# Designing an antibody interface against toxin RelE2

The target is toxin RelE2 from Pseudomonadota: MTVGIEVIWLPVAIEQLLSIIDHISGDNPVAAVELAQTIRAAADTLTRYPNRYRAGRINGTRELVVKPNYIIVYRVTDRVEILRVRHARRQHL

The starting binder is an antibody Fv: VH: QITLKESGPTLVKPTQTLTLTCTVSGFPSGGGVGNWIRQPPGKALEWLGVIYGFGMKAYNAAFMSRLTITKDNSKNQVVLTMNNMDPVDTATYYCARYRYDPGDYPKIYWGQGTLVTVSS VL: DIQMTQSPSSLSASVGDRVTITCKASQDIIFFLAWYQQKPGKAPKLLIYDISEKSTGVPDRFSGSGYGTDFTFTISSLQPEDIATYFCQQFYSYPQTFGQGTKLEIK

The two are predicted to dock like this:
């Protein structure tokens, strides 16, 4: 029996994480590394708590808020799929 | 202003190695992140592979045995190398790069493309 | 690999007509579907991202819908400048894959 559910990152989510890190590292490379580590650690918690966080805006998805400004959008099936990493401040309808 | 431009030979003989260079300008941060995509005449686009800013790569398994993607950060270049070219590899070759700004929709930038003809 | 099956392969319509193109994925791709326009001799141009989100500068007559495996692209009132080939693309997993395209001509 596995202790936790597998967490996988989709290509778009990897590219979005890399883009966020690139955006910050021009001014503050230490903060960029710390944010990347924080986002990865938050995603890793989903191995044990896949259904703990709020329902997402898109049906069938969930949202994990990482710091006030970042959101991990994911889906739970037989595994956790990280679909998107996005900034929370943008208005999106 | 982000621009991408493919450069390299337009005619290659069968069995030769193709080397194409994508020069990227206008990106604010380093690391050649780039996709290579080709389009045979009159056919669908085929994704070949990608290299990320940290040097991670992903290749289409159909081409993996003869395909290498590398980068040169000092020149802002992403380089495609494809061994053992065959006439079926005749295509327009594009480089492309996604940009995901925080809080914005994705943008994709394409080069103009370069036609590579493989024939004797 | 995820196969993208696009139909029809070609289409001829009059200015002002409503045009519909469909795309079917061989497995669930959720919302990771884009539509491109490609004119002869030019690189593809992204029209629609995430099924229904229009890229900057894309006219209102272009729209997309669907979810999961079945997707639809619509031009509500065809214009002469819309002569092009249209492709769907999945970006759910590597390798990214494209539909065979629909060549749109105007009578």
């Amino acid at each position: 029996m596995t202790v936790g559910i597998e967490v996988i990152w989709l290509p778009v989510a990897i590219e979005q994480l890399l883009s966020i890190i690139d955006h910050i590292s021009g001014d503050n490379p230490v903060a960029a590394v710390e944010l990347a580590q924080t986002i990865r650690a938050a995603a890793d918690t989903l191995t044990r708590y896949p259904n703990r966080y709020r329902a997402g805006r898109i049906n069938g998805t969930r949202e994990l808020v990482v710091k006030p400004n970042y959101i991990i959008v994911y889906r739970v099936t037989d595994r956790v799929e990280i679909l998107r990493v996005r900034h929370a401040r943008r208005q999106h309808l | 202003q982000i621009t991408l431009k493919e450069s390299g030979p337009t005619l290659v003989k069968p069995t030769q190695t193709l080397t194409l260079t994508c020069t990227v300008s206008g990106f604010p941060s380093g690391g050649g992140v780039g996709n290579w995509i080709r389009q045979p005449p009159g056919k669908a686009l085929e994704w070949l592979g990608v290299i990320y800013g940290f040097g991670m790569k992903a290749y289409n398994a159909a081409f993996m045995s003869r395909l290498t993607i590398t980068k040169d950060n000092s020149k802002n270049q992403v380089v495609l190398t494809m061994n053992n070219m065959d006439p079926v590899d005749t295509a327009t070759y594009y480089c492309a790069r996604y940009r995901y700004d925080p809080g914005d929709y994705p943008k994709i930038y394409w080069g103009q493309g370069t036609l590579v003809t493989v024939s004797s | 690999d995820i196969q993208m099956t696009q139909s029809p392969s070609s289409l001829s319509a009059s200015v002002g007509d409503r045009v519909t193109i469909t795309c079917k994925a061989s497995q669930d791709i959720i919302f990771f579907l884009a539509w491109y326009q490609q004119k002869p001799g030019k690189a593809p141009k992204l029209l629609i991202y995430d099924i229904s989100e229009k890229s900057t500068g894309v006219p209102d007559r272009f729209s997309g819908s669907g979810y999961g495996t079945d997707f639809t692209f619509t031009i509500s009132s065809l214009q002469p400048e819309d002569i092009a080939t249209y492709f769907c693309q999945q970006f759910y997993s590597y390798p990214q894959t494209f539909g065979q395209g629909t060549k749109l001509e105007i009578k």

The site centres on a target helix running from Pro11 to His23. The heavy chain lies along it, around Glu15 and Leu18. The light chain covers the start of the helix and the neighbouring strands, which carry target Arg75, Glu81, Leu83 and Arg84.

Binder residues are marked heavy or light, and numbering runs sequentially along each chain. All structures and outcomes here come from computer prediction, with nothing measured in an assay. Each round edits the baseline, the best design so far, and is compared with it.

## Loops facing target Arg84, Asp22 and Val12

Round 1. What happens with heavy D104Y and light F31W/Y94V?

Result: Predicted binding is about the same, so the baseline stays. Light Trp31 keeps the phenylalanine's contacts with target Ile58, Leu83 and Arg84 and adds Thr61. However, heavy Tyr104 loses a backbone hydrogen bond to target Arg90, and the smaller light Val94 only grazes target Pro11. Gains and losses may cancel.

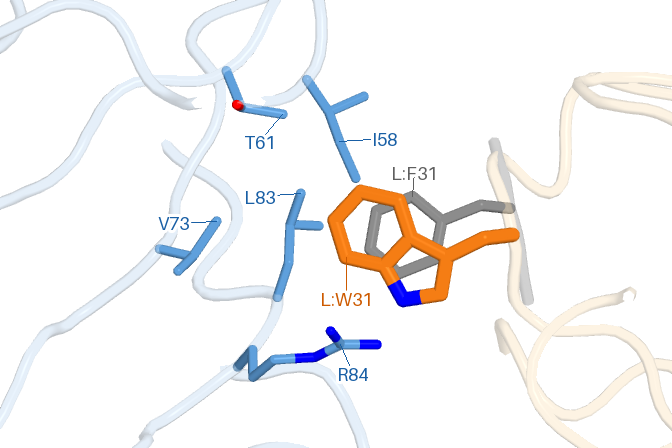
Light F31W is shown with target Ile58, Thr61, Leu83 and Arg84, with the old side chain gray, the new one orange and target residues blue. The close-ups each come from a single predicted structure, whose polar contacts are dashed; only those that persist from model to model count as bonds in the text.

Round 2. How does heavy G30S fare?

Result: It is level by the score and is not kept. The glycine in CDR-H1 has no steady contact, and serine merely brushes target Asp22, probably too lightly to matter.

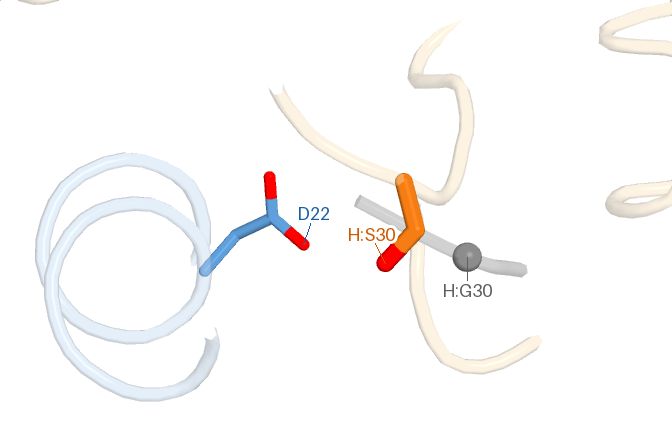
Heavy G30S is shown with target Asp22.

Round 3. What does light F91Y do?

Result: The edit is predicted to strengthen binding and enters the baseline. Both rings pack against target Val12 from CDR-L3. Tyrosine adds a hydroxyl, but no new contact explains the gain.

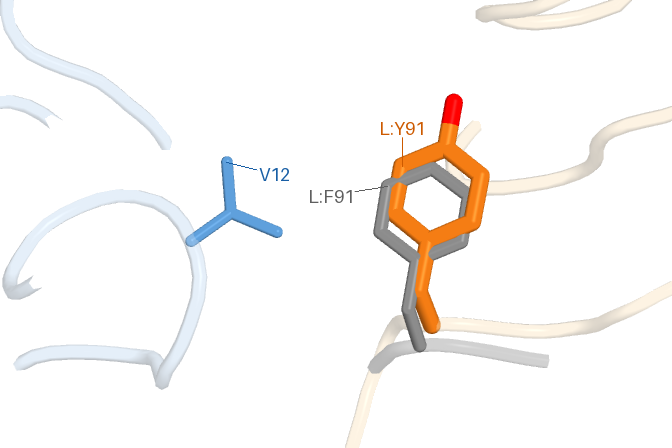
Light F91Y is shown with target Val12.

## CDR-L2, CDR-H3 and CDR-L1

Round 4. What follows from heavy M56G with light D50G?

Result: The pair is far inferior by the score and is dropped. Light Asp50 in CDR-L2 forms a salt bridge with target Arg84, which glycine cannot make. Heavy Gly56 also gives up a faint contact with target Ile14. The salt bridge seems the larger loss, though two new glycines could also loosen the loops.

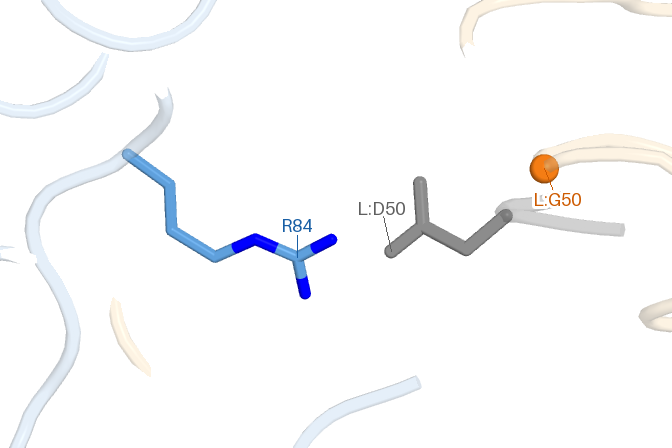
Light D50G is shown with target Arg84.

Round 5. How do heavy G103T and light D50N/Y91F compare with the baseline?

Result: They are predicted to weaken binding greatly and are discarded. Neutral light Asn50 rests against target Leu93 instead of pairing with Arg84, while heavy Thr103, like the glycine, only skims target Arg90. The missing charge is again a suspect, but this round also undoes the favorable light Tyr91.

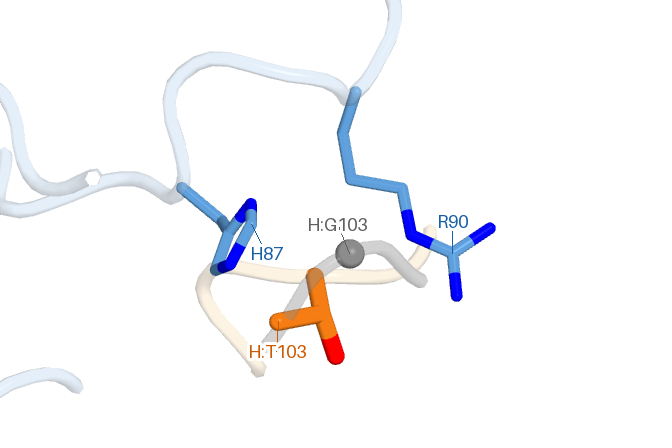
Heavy G103T is shown with target His87 and Arg90.

Round 6. What is the effect of heavy P102S?

Result: The score hardly moves, and proline stays. In CDR-H3 it lies against target Ile20, His23 and His87, whereas serine holds no steady contact. That packing apparently contributes little.

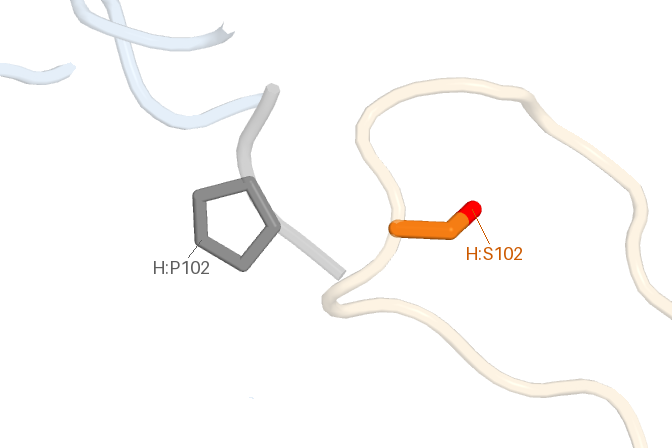
Heavy P102S is shown with the old binder laid onto the new pose and no target residue close enough to draw.

Round 7. Where does light F32I leave the design?

Result: Predicted binding is essentially unchanged, as is the baseline. The CDR-L1 phenylalanine covers target Leu10, Val12 and Leu83, while isoleucine just reaches Leu83 and Arg84. The contacts do not explain why so much lost packing is tolerated.

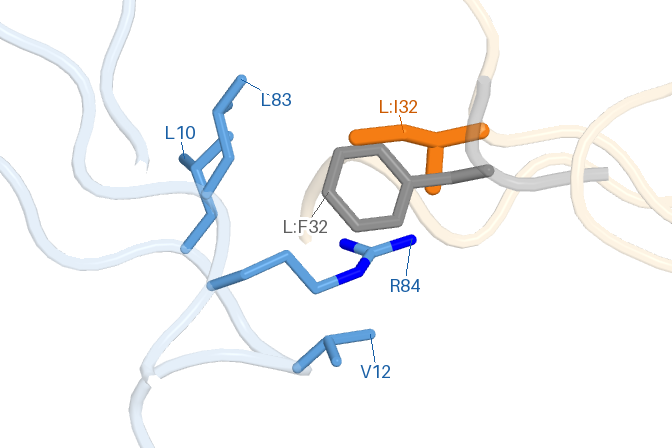
Light F32I is shown with target Leu10, Val12, Leu83 and Arg84.

Round 8. What comes of heavy Y100V/P102Y/D104G?

Result: This set is inferior by the score and is left behind. Heavy Val100 loses the tyrosine's packing on target Gln16 and its backbone hydrogen bond to Ser19. Heavy Tyr102 gains a backbone hydrogen bond to target His87 but leaves Ile20 and His23, and heavy Gly104 makes only glancing contacts. The pose shifts, and light Tyr92 and Tyr94 lose contacts too, so the cost may lie in the overall rearrangement.

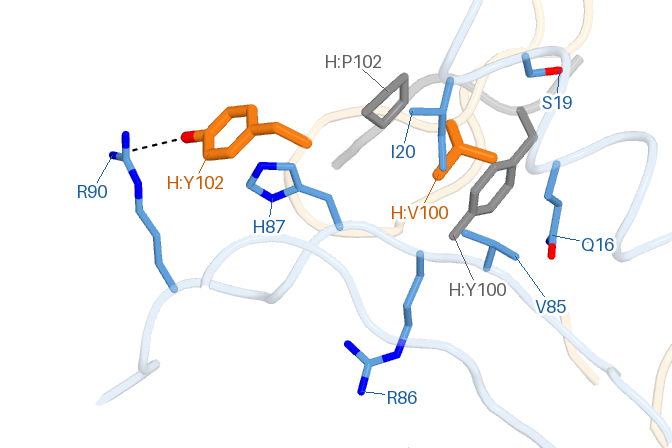
Heavy Y100V/P102Y is shown with target Gln16, Ser19, Ile20 and His87.

## Around target Arg75 and Glu15

Round 9. What does light I30Q do?

Result: It is predicted to weaken binding sharply, so isoleucine stays. Light Ile30 packs against target Arg75 and Leu83, and a polar amide may suit their hydrocarbon surfaces poorly. The edited complex cannot be placed reliably, leaving its contacts unknown.

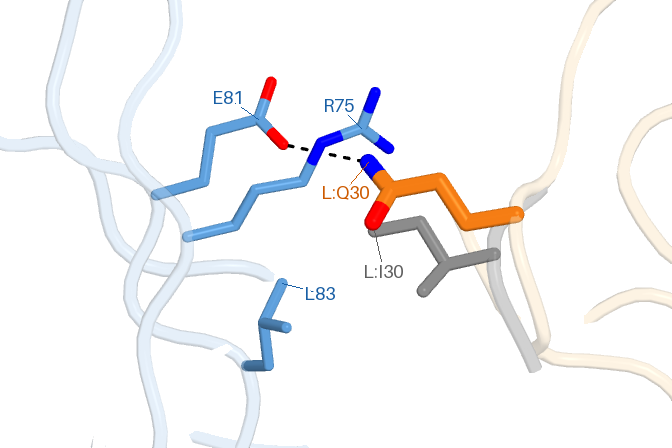
Light I30Q is shown with target Arg75, Glu81 and Leu83.

Round 10. How does heavy Y98R fare?

Result: Superior by the score, it becomes the baseline. The CDR-H3 tyrosine simply leans on target Glu15, whereas arginine forms a salt bridge with it. Heavy Tyr100 also gains a hydrogen bond to that glutamate. Giving the acid a positive partner probably accounts for the gain.

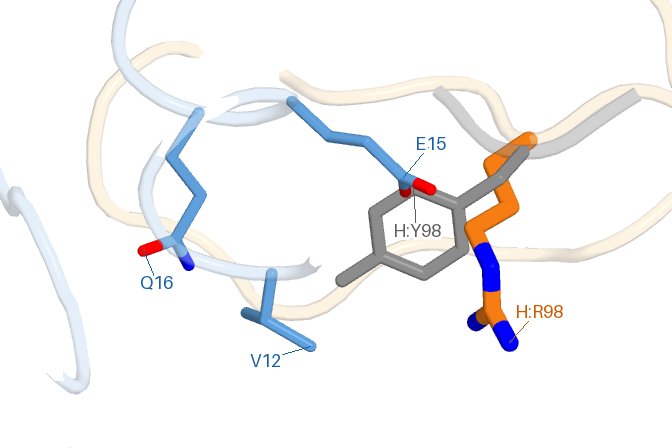
Heavy Y98R is shown with target Val12, Glu15 and Gln16.

Round 11. What happens with heavy G30T/Y52R and light E53V?

Result: Binding is predicted to weaken greatly, and none is kept. Heavy Arg52 in CDR-H2 still touches target Glu15, but lacks the tyrosine's hydrogen bond to it and its packing on Leu18. Heavy Arg98 and Tyr100 lose their bonds to that glutamate as well. Neither heavy Thr30 nor light Val53 makes steady contact, so the likeliest cause is a second arginine disturbing the network.

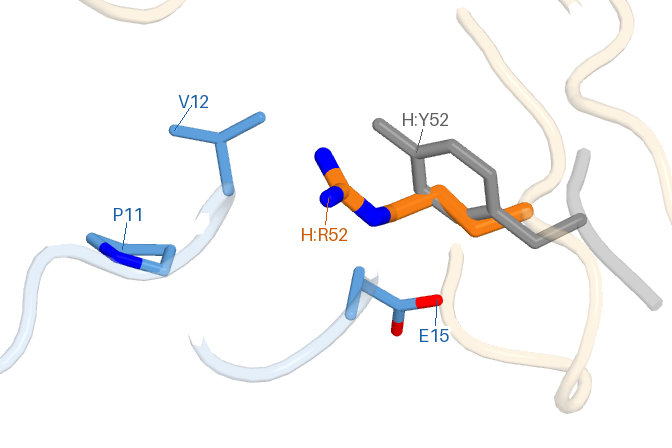
Heavy Y52R is shown with target Pro11, Val12 and Glu15, with the old binder laid onto the new pose.

Round 12. What follows from heavy G103D/D104H with light D28Q?

Result: The design is inferior by the score, and the baseline holds. Light Asp28 forms a salt bridge with target Arg75, which uncharged glutamine only brushes. The two heavy positions lose contacts that are already marginal. The lost bridge plausibly outweighs a new hydrogen bond from light Tyr92 to the same arginine.

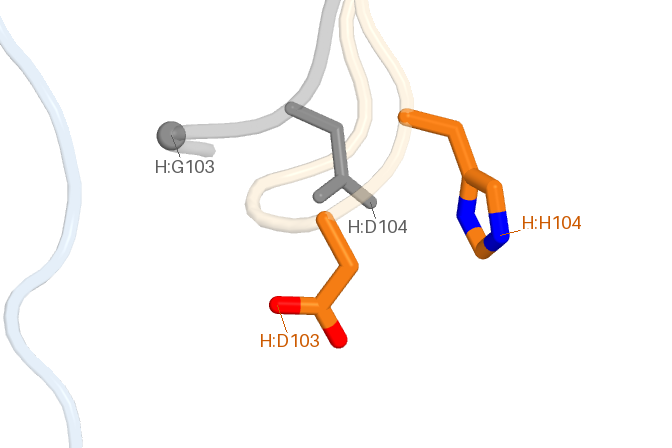
Heavy G103D/D104H is shown with the old binder laid onto the new pose and no target residue near enough to draw.

## CDR-L1 and the target strands

Round 13. What is the effect of heavy G53Q/R99E with light F31Y?

Result: Together they are predicted to strengthen binding, and all three carry forward. Light Tyr31 preserves the ring's packing on target Ile58, Leu83 and Arg84, adding contact with Leu93 and a hydrogen bond to Arg84. Heavy Gln53 lightly meets the target helix, and heavy position 99 has no steady contact before or after. The hydrogen bond is a reasonable explanation, but no edit is tested alone.

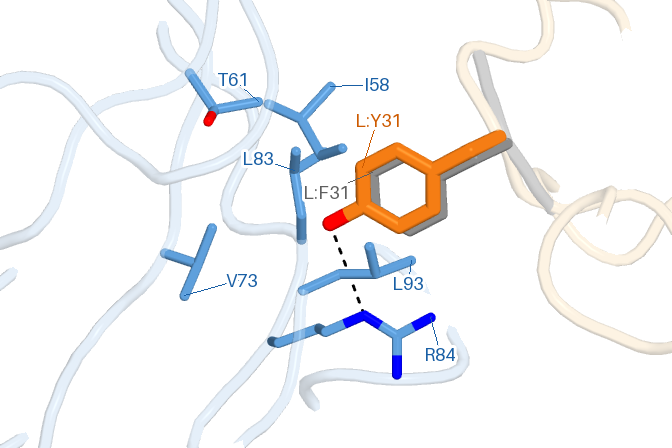
Light F31Y is shown with target Ile58, Leu83, Arg84 and Leu93.

Round 14. How does light I30V/Q96F compare with the baseline?

Result: The pair is superior by the score and is adopted. Light Val30 remains hydrophobic and stays against target Arg75, although it no longer reaches Leu83. Light Phe96 in CDR-L3 settles on target Pro11, where glutamine has no steady contact. Aromatic rings pack well on proline, which may help, as may a regained hydrogen bond from heavy Tyr52 to target Glu15.

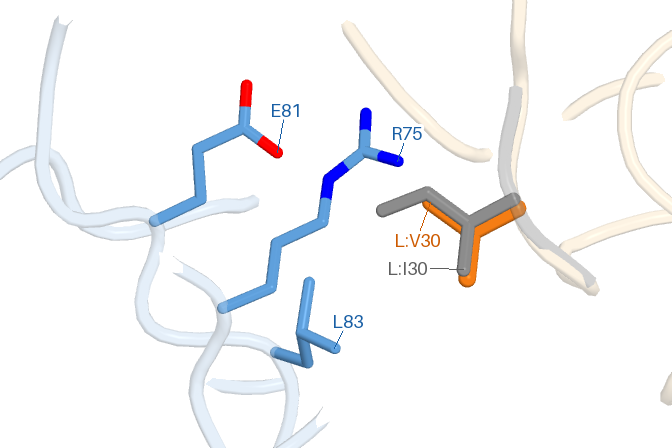
Light I30V is shown with target Arg75, Glu81 and Leu83.

Round 15. What comes of light V30D/Y94F?

Result: These edits are predicted to weaken binding substantially and are dropped. Light Asp30 gains a salt bridge with target Arg75 but sits near the negative Glu81. Light Phe94 contacts target Glu15 instead of Pro11, and the pose shifts. Charge repulsion and the loss of a hydrophobic side chain may outweigh the bridge, though the two edits cannot be separated.

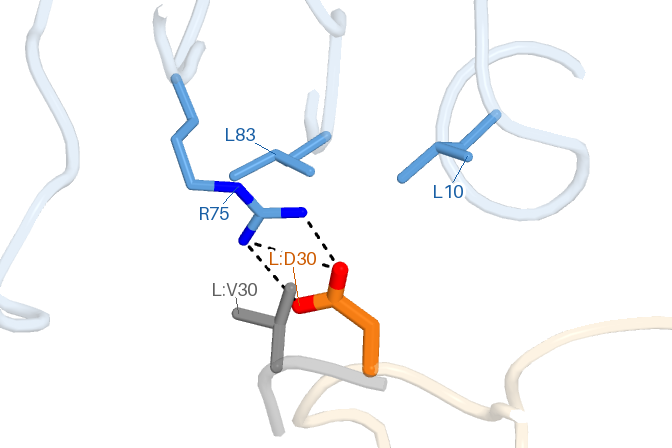
Light V30D is shown with target Leu10, Arg75 and Leu83.

## The heavy-chain loops

Round 16. What does heavy G103K do?

Result: It roughly ties by the score, so glycine stays. Either residue only skims target Arg90, suggesting that this position contributes little directly.

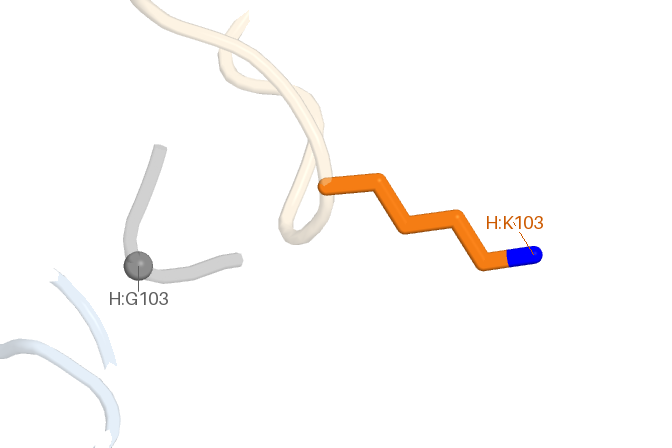
Heavy G103K is shown with the old binder laid onto the new pose and no target residue close enough to draw.

Round 17. Where does heavy G32S/M56I/Y100V leave the design?

Result: Predicted binding stays about level, and the baseline stands. Heavy position 32 still has no steady contact, and heavy Ile56 trades target Ile14 for Leu18. Heavy Val100 keeps the backbone hydrogen bond to target Ser19, which needs no ring, but gives up the tyrosine's contacts with Glu15 and Gln16.

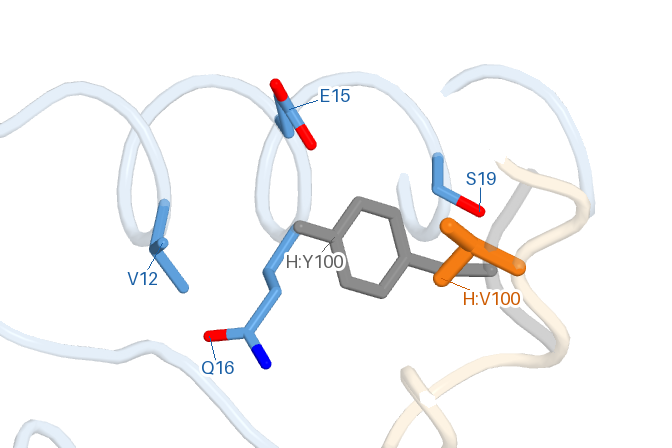
Heavy Y100V is shown with target Val12, Glu15, Gln16 and Ser19.

Round 18. How does heavy Y100V fare alone?

Result: It is comparable by the score and is not kept. Valine packs against target Gln16 but loses the hydrogen bonds to Glu15 and Ser19. The tyrosine appears dispensable in this baseline, perhaps because heavy Arg98 and Tyr52 already engage target Glu15.

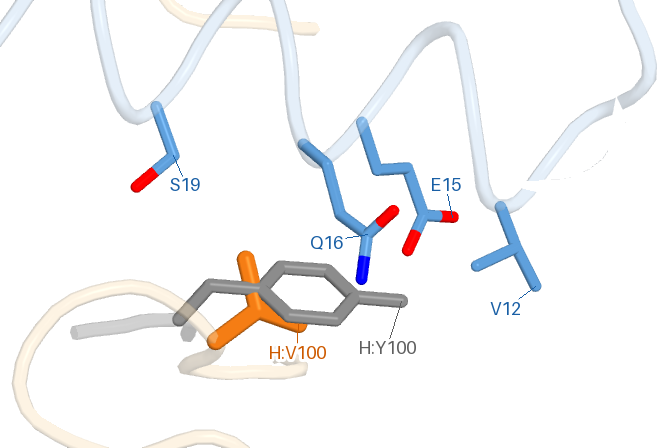
Heavy Y100V alone is shown with target Val12, Glu15, Gln16 and Ser19.

## The whole interface

The best design comes from round 14 and is far superior to the start by the score, with a confidently predicted interface. It carries heavy G53Q/Y98R/R99E and light I30V/F31Y/F91Y/Q96F.

Its sequence is: VH: QITLKESGPTLVKPTQTLTLTCTVSGFPSGGGVGNWIRQPPGKALEWLGVIYQFGMKAYNAAFMSRLTITKDNSKNQVVLTMNNMDPVDTATYYCARREYDPGDYPKIYWGQGTLVTVSS VL: DIQMTQSPSSLSASVGDRVTITCKASQDIVYFLAWYQQKPGKAPKLLIYDISEKSTGVPDRFSGSGYGTDFTFTISSLQPEDIATYFCQQYYSYPFTFGQGTKLEIK

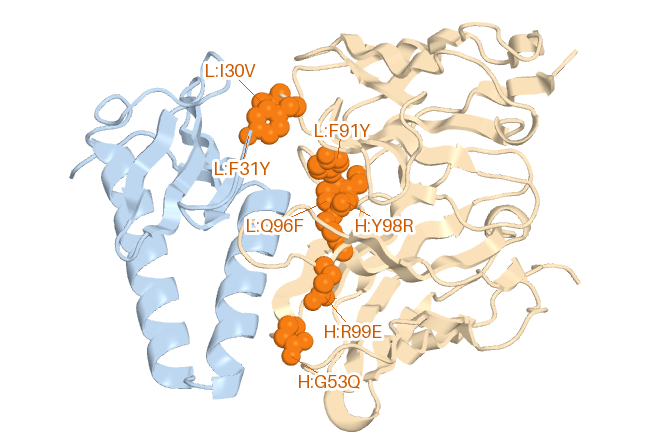
The final complex shows the target in pale blue and the binder in pale orange, with side chains that differ from the start as orange spheres.

Along the target helix, the predictions favor a positive heavy Arg98 and a hydrogen-bonding heavy Tyr52 at target Glu15. They also favor aromatic rings at the start of that helix: light Tyr91 on target Val12, and light Tyr94 and Phe96 on target Pro11. Across the strands, they favor acidic light Asp28 and Asp50 opposite target Arg75 and Arg84, a hydrophobic valine or isoleucine at light position 30, and light Tyr31 for both packing and hydrogen bonding. Among the gains, only heavy Arg98 and light Tyr91 are isolated by single edits.

Heavy positions 30, 100, 102 and 103 and light position 32 each tolerate the single edit tried. The predictions argue against a polar or acidic residue at light position 30. With less certainty, because those edits come in groups, they also disfavor removing either light-chain aspartate, placing arginine at heavy position 52, and remodelling the CDR-H3 tip enough to shift the pose.